# Designing a nanobody against a bacterial ACT domain-containing protein

Target sequence: MPRGNMIFFTNDDKPGVIGGIGTVLGKCNVNIAGMHLGRERQGGRALALLLVDDPVRTEVIEQVRKLANILSAKVVRV

Starting nanobody, numbered sequentially like the target: QVQLQESGGGLVQAGGSLRLSCAASGQTDSIDIVGWFRQAPGKEREFVALIALGYGVTYYADSVQGRFTISRDNAETTVYLQMNSLKPEDTAVYYCAAEDDDDDGIYVEFNYWGQGTQVTVSS

Co-folded model of the target and the binder:
């Protein structure tokens, strides 16, 4: 059973954040199979859980972490 | 520095319901993600559900989707697993586990685990 197929990230809830993530993932040949989004009750922040087809390489997370408004990014291995 | 304790397990007939609780104590401000896992005799531990505290994002294993609901209380110190339409194959020891956000690593790691609570579903 594959592991590491999910990315959690948190971000400031600004226009263009999801688009930026999609661009990075696309350039790294990471296909998004699903997405779950939530907003922090009182903080102007959001969290996304991205389901991806392949195990996520470390460099992908490092590229995501360099994007504007990204506060954190991690791989979930379940 | 975080202690987790499960409760609410027991014996129930197929089709029945149980609600498990996971109480967290200690330095709980650093807990971002809580998950439920289960382990049946002779099998590997498997993921059941998770919740991202503060954001309300949830995710479920395919085997429980639509039957189980993970939630939290308003203080976010107790996480629940509502288990409906229980089947004999849900029989397992259920564990709650938490991720500590102090780790800057690439991977979400469940660093804290409870002792487990037995759920037995009879046919």
């Amino acid at each position: 059973m594959p592991r590491g197929n999910m990315i959690f990230f948190t971000n400031d809830d600004k226009p263009g954040v999801i688009g930026g993530i999609g661009t990075v993932l696309g350039k790294c040949n990471v296909n998004i199979a699903g997405m779950h989004l939530g907003r922090e009750r009182q903080g102007g922040r959001a969290l996304a859980l991205l389901l991806v087809d392949d195990p996520v390489r470390t460099e992908v997370i490092e590229q995501v972490r360099k994007l504007a408004n990204i506060l954190s990014a991690k791989v979930v291995r379940v | 520095q975080v202690q987790l304790q499960e409760s609410g397990g027991g014996l129930v007939q197929a089709g029945g319901s149980l609600r498990l609780s996971c109480a967290a104590s200690g330095q709980t401000d650093s807990i971002d993600i809580v998950g439920w896992f289960r382990q049946a005799p002779g099998k590997e531990r498997e993921f059941v559900a998770l919740i991202a505290l503060g954001y309300g994002v949830t995710y479920y294993a395919d085997s429980v989707q639509g039957r189980f609901t993970i939630s939290r209380d308003n203080a976010e110190t107790t996480v629940y697993l509502q288990m409906n339409s229980l089947k004999p194959e849900d029989t397992a020891v259920y564990y709650c586990a938490a991720e500590d956000d102090d780790d800057d690593g690439i991977y979400v790691e469940f660093n804290y685990w409870g002792q487990g609570t037995q759920v037995t579903v009879s046919s």

Every structure and outcome here reflects a computational prediction of the interface, not a laboratory measurement.

## 1. What do Y55D and Y59L do to the starting design?

The candidate is predicted to bind far worse, so the start remains the working design. In the binder's CDR2, Y55 lies against target E40, R45, A46 and L47. Aspartate forms a salt bridge with R45 but gives up A46 and L47 and puts its negative charge beside E40. Leucine at binder position 59 trades target M6 and L51 for H36, L37 and L47, and the pose shifts.

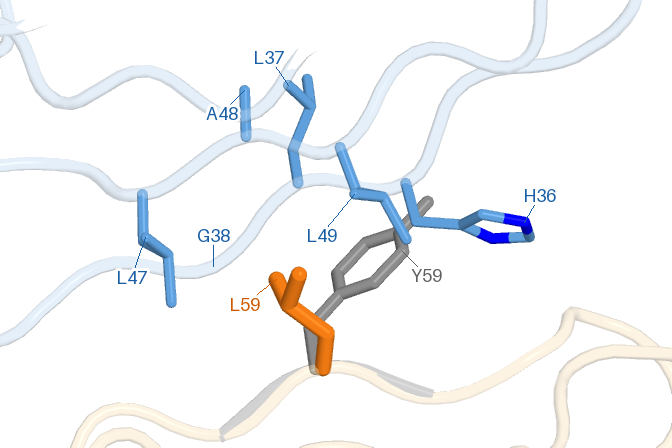
Y59L near target H36, L37, L47 and L49, with the old binder laid onto the new pose, the old side chain gray, the new one orange and target residues blue. Only one of the repeated predictions is pictured each time, with dashes for its possible hydrogen bonds; the text follows the consensus of the predictions, so the two can differ.

## 2. How do G54D and D103E fare?

The modelled interface improves, and both substitutions enter the working design. Binder position 54, in CDR2, only grazes target R39, E40 and R41 before and after. In CDR3, position 103 exchanges a faint contact with target K74 for one with R65. Such marginal contacts do not explain the gain.

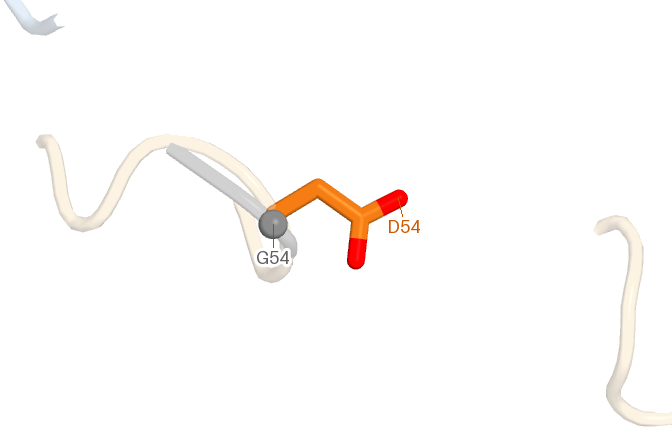
G54D, with no target residue close enough to be drawn.

## 3. What follows from V57F with E99A?

This pair is expected to reduce affinity sharply and is dropped. Phenylalanine at CDR2 position 57 keeps target L47 and L49 but swaps L37 for H36. Alanine in CDR3 loses E99's salt bridge to target K74 and offers nothing in return. An awkwardly large ring and the vacated contact may both contribute.

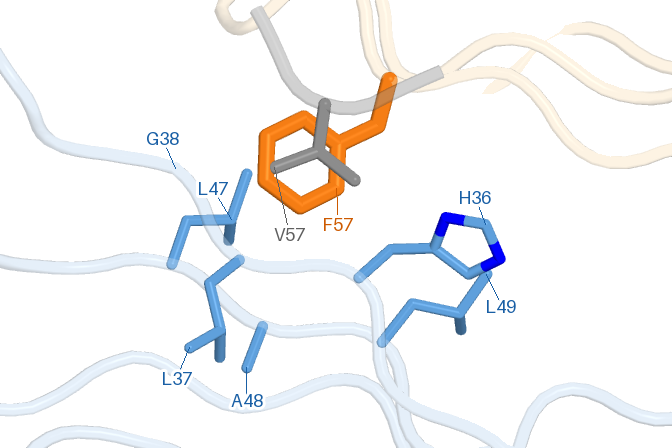
V57F near target H36, L37, L47 and L49.

## 4. What about I33L and F110M?

By the score, the candidate is far inferior, and the working design stands. Leucine in CDR1 still meets target F8, as I33 does. In CDR3, F110 rests on target V76, whereas methionine merely brushes V78. A flexible chain may cover this hydrophobic spot less well than a ring, though the paired change leaves that uncertain.

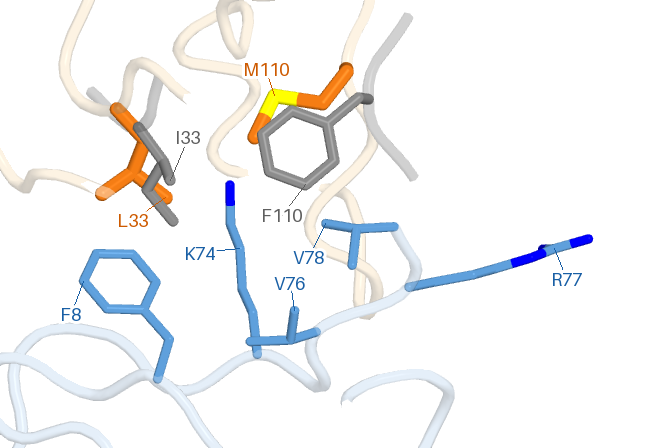
I33L and F110M with target F8, V76 and V78.

## 5. How does the design respond to Y55S and Y107W?

It is predicted to bind much more weakly, and neither substitution is kept. Serine removes the binder ring that touches target T10, E40, R45, A46 and L47. Tryptophan replaces a CDR3 tyrosine that hydrogen-bonds to the target backbone at V56 and T58. The candidate has no reliable pose, so its new contacts are unknown.

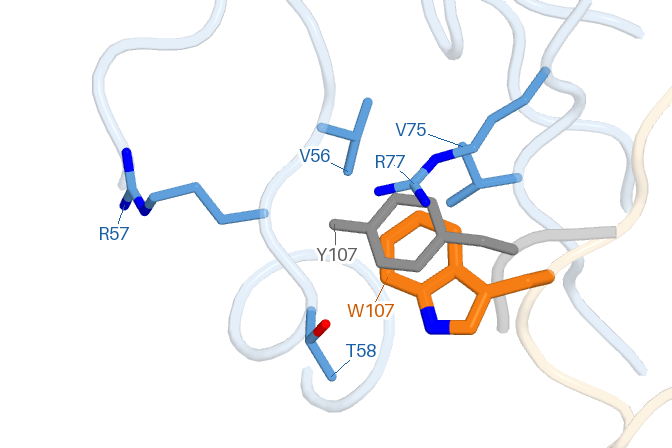
Y107W near target V56, T58, V75 and R77.

## 6. What happens with L50W and Y55T?

The modelled interface deteriorates badly, so both are discarded. In CDR2, tryptophan touches target L49 instead of the M6 and F8 that L50 covers. Threonine retains only target L47 from the broad footprint of binder Y55, probably because it is too short to span the site.

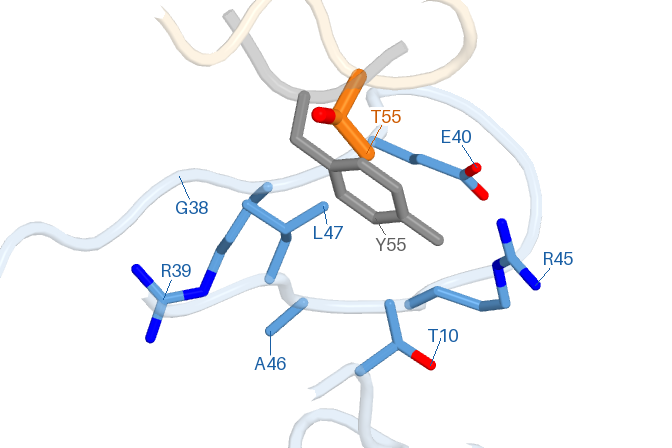
Y55T near target T10, E40, R45, A46 and L47.

## 7. Where do Y55R and D101E lead?

They yield a candidate predicted to bind far worse, which is set aside. Binder D101, in CDR3, hardly reaches target K74 to begin with. Arginine at binder position 55 replaces an aromatic ring with a positive charge in a site bordered by target R45. That may be unfavorable, but no trustworthy pose emerges to show it.

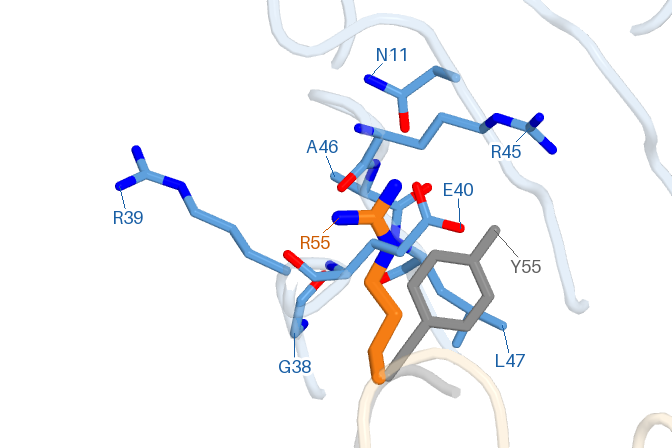
Y55R, with the variant laid onto the earlier design's pose, near target R39, E40, R45 and L47.

## 8. What is the effect of I33V and Y55V?

A large loss of affinity is expected, and the working design is unchanged. The shorter binder V33 almost loses target F8. Binder V55 holds target E40 and L47 but no longer reaches T10, R45 or A46. Both valines are hydrophobic, which suggests that reach matters as well as oiliness.

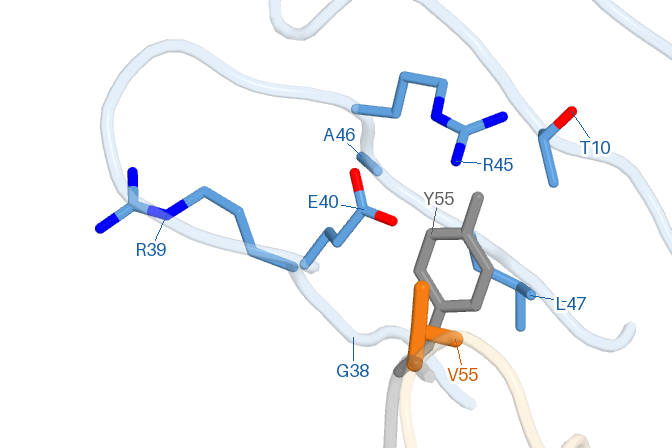
Y55V beside target T10, E40, R45, A46 and L47.

## 9. How do Y55F, G56E and V57L perform together?

The candidate is predicted to bind more tightly and becomes the working design. Binder F55 preserves the tyrosine's contacts without its hydroxyl and adds target R39. Where glycine had no steady contact, binder E56 leans on target R41 and makes a backbone hydrogen bond with R39. The longer binder L57 adds target H36 and A48.

The backbone of binder A52, L53 and F55 also hydrogen-bonds to target R41. CDR2 appears to fit this strand and loop more closely, though no single substitution can take the credit.

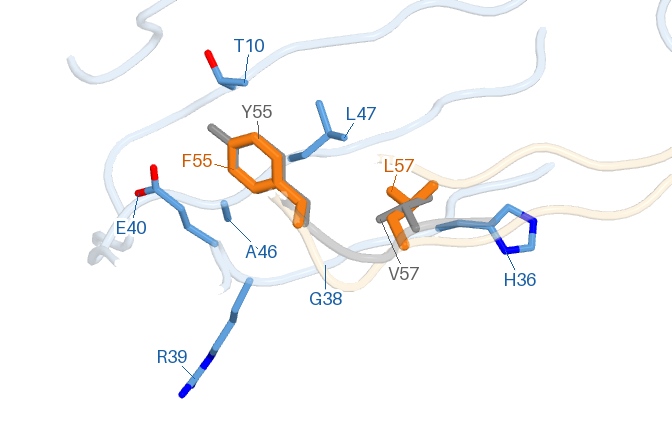
Y55F and V57L among target T10, H36, R39, E40, A46 and L47.

## 10. What do E99L and D101F change?

They are expected to enhance affinity, and both are carried forward. In CDR3, L99 gives up the salt bridge to target K74 and settles on V76. Binder F101 lies against target F8 and K74, where aspartate had no lasting contact. Binder D32 also loses its salt bridge to K74, while the backbone of binder G105 now bonds to that lysine. Covering the target's hydrophobic sheet seems to outweigh the lost charge pairs.

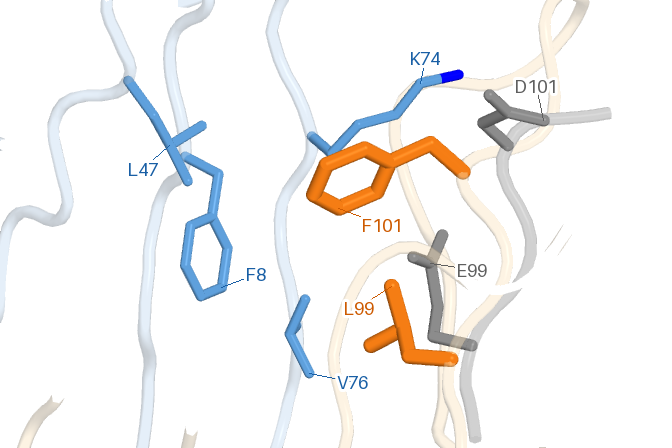
D101F and E99L with target F8, L47, K74 and V76.

## 11. What comes of Y59S and L99I?

Predicted binding is about the same, so the working design stays. Binder S59 gives up the tyrosine's contacts with target M6, L49 and L51 but hydrogen-bonds to H36, which may compensate. Binder I99 rests on target V76 just as leucine does.

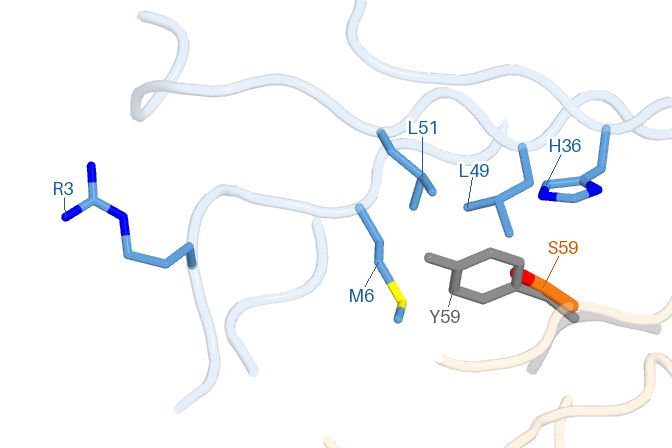
Y59S near target M6, H36, L49 and L51.

## 12. How do L57I and D102S compare with the working design?

The candidate is inferior by the score and is not adopted. Binder position 102, in CDR3, has no steady target contact either way. Binder I57 trades target L49 for G38, while binder A52 and L53 lose their bonds to target R41 and binder F55 loses target T10. Branching nearer the backbone may unsettle CDR2.

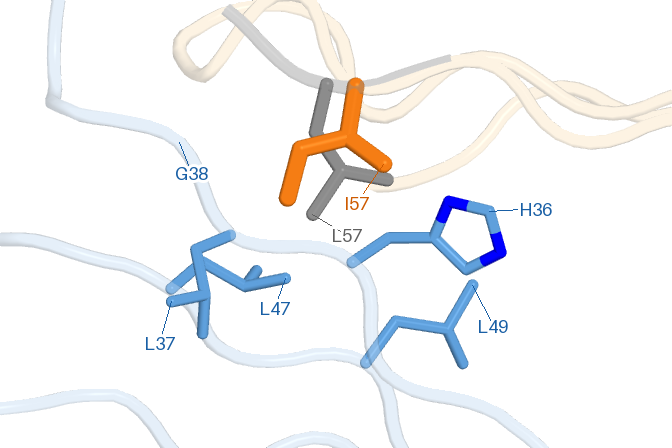
L57I near target H36, L37, G38, L47 and L49.

## 13. What results from L50Y and G105T?

The design is predicted to bind worse, and both are left behind. Binder Y50 still touches target M6, and T105 in CDR3 keeps the backbone bond to target K74. Framework F47 of the binder loses M6, but CDR3 gains contacts with target V76 and R77. These mixed changes give no clear reason for the decline.

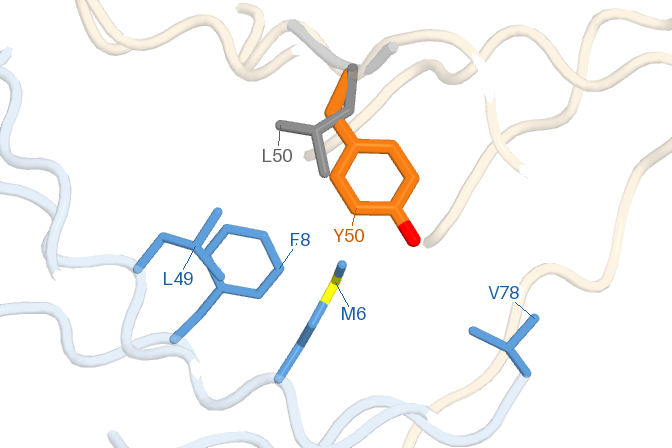
L50Y near target M6, F8, L49 and V78.

## 14. What happens with D54G, E56D and L57F?

The modelled interface deteriorates, so the working design holds. Binder G54 keeps its backbone bond to target R41, D56 gains a salt bridge with R41, and F57 adds target G38. Yet binder A52 and L53 lose their bonds to R41, and binder F55 slips off target T10. The loop's overall fit may count for more than the added salt bridge.

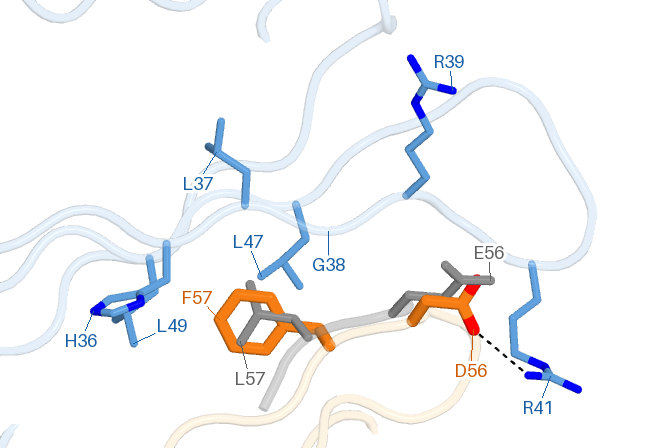
L57F and E56D with target H36, R39, R41, L47 and L49.

## 15. How do D54Y and F55H fare?

Much weaker binding is predicted, and neither is retained. Binder Y54 preserves the backbone bond to target R41. Histidine at binder position 55 loses target T10 and R45, and binder E56 no longer rests on R41. A smaller, more polar ring probably fills the site less well, though Y54 may share the blame.

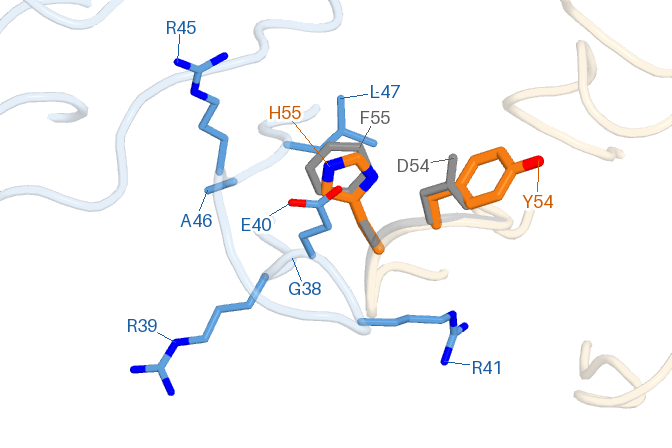
F55H and D54Y near target R39, E40, R41, R45 and L47.

## 16. What do I51L, F55W and Y59Q bring?

The trio is expected to reduce affinity greatly and is rejected. In CDR2, position 51 loses its faint touch on target R41, while Q59 keeps target M6, L49 and L51 and hydrogen-bonds to H36. Binder W55 gains target G38 but loses T10 and the backbone bond to R41, which binder A52 and L53 also release. The bulkier ring may displace the loop, as binder D54 now sits near the like-charged target E40.

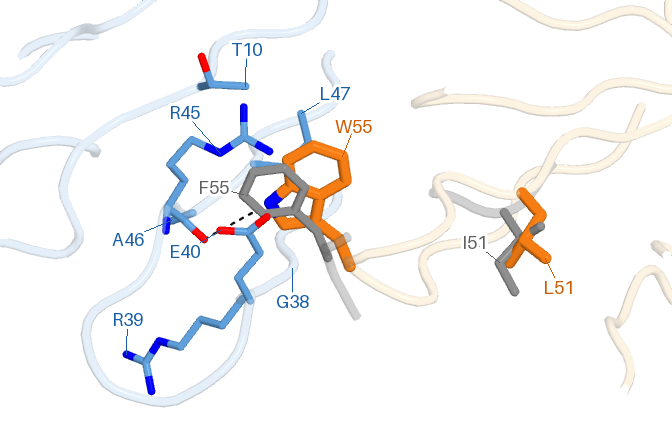
F55W and I51L near target T10, G38, E40, R45 and L47.

## 17. What follows from F55D with E56Y?

The candidate is far inferior by the score and goes no further. Binder D55 touches only target L47, and Y56 makes none of glutamate's contacts with target R39 and R41. Binder residues 52 to 54 lose their backbone bonds to R41 too, so CDR2 appears to let go of the target loop.

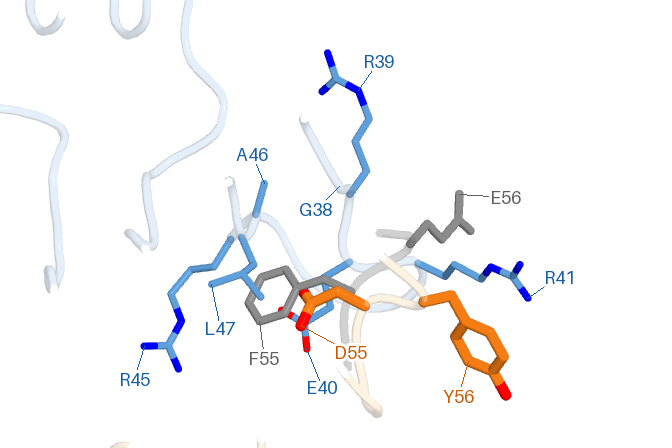
F55D and E56Y near target R39, E40, R41 and L47.

## 18. How does the design respond to I33V, F55V and F101P?

It is predicted to bind far more weakly, leaving the working design in place. Binder V33 still meets target F8, but P101 abandons both F8 and K74. Binder V55 loses target T10, R45 and A46, and the backbone bonds from binder residues 52 to 55 to target R41 disappear. Removing both rings probably weakens CDR2 and CDR3 at once.

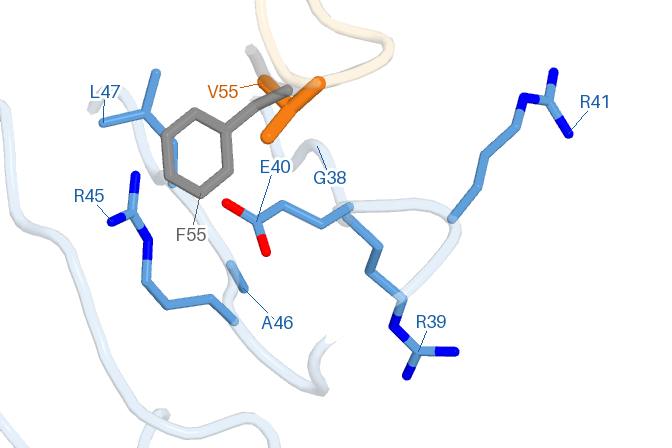
F55V beside target G38, R39, E40, R45 and L47.

## Which design comes out on top?

The best is candidate 10, which carries G54D, Y55F, G56E, V57L, E99L, D101F and D103E. It is predicted to bind far better than the start, with a confidently modelled interface.

Final sequence: QVQLQESGGGLVQAGGSLRLSCAASGQTDSIDIVGWFRQAPGKEREFVALIALDFELTYYADSVQGRFTISRDNAETTVYLQMNSLKPEDTAVYYCAALDFDEDGIYVEFNYWGQGTQVTVSS

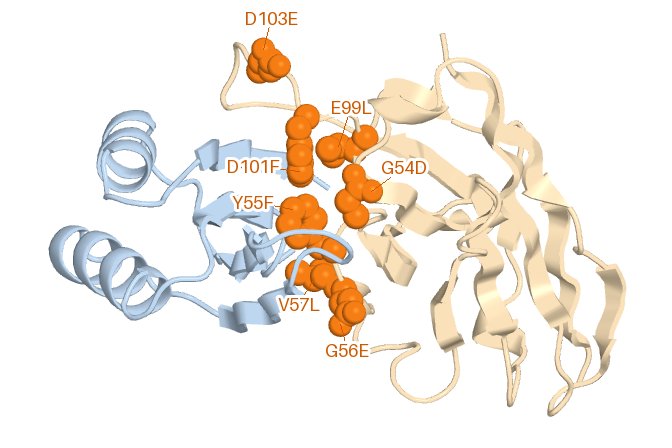
The whole final complex, with the target pale blue, the binder pale orange and the side chains that differ from the start as orange spheres.

## What does this target want from a binder?

The predictions favor hydrophobic cover for the target's sheet, with backbone hydrogen bonds on either side. In CDR2, they favor phenylalanine at position 55, or the original tyrosine, spanning target T10, E40, R45, A46 and L47. Leucine at binder position 57 suits target H36, L37, L47 and L49, while binder E56 and the neighboring backbone hold target R39 and R41. Binder position 59 appears more tolerant, accepting tyrosine or serine.

In CDR3, the predictions favor leucine or isoleucine at 99 and phenylalanine at 110 against target V76. Binder F101 joins I33 on target F8, and the backbone of binder I106 and V108 pairs with target V75.

They disfavor small, polar, charged or oversized residues at binder position 55, isoleucine or phenylalanine at 57, aromatics at 50, and changes that loosen CDR2 from target R41, even when a salt bridge is gained. Because substitutions always come in groups here, each preference is an inference, best supported at position 55.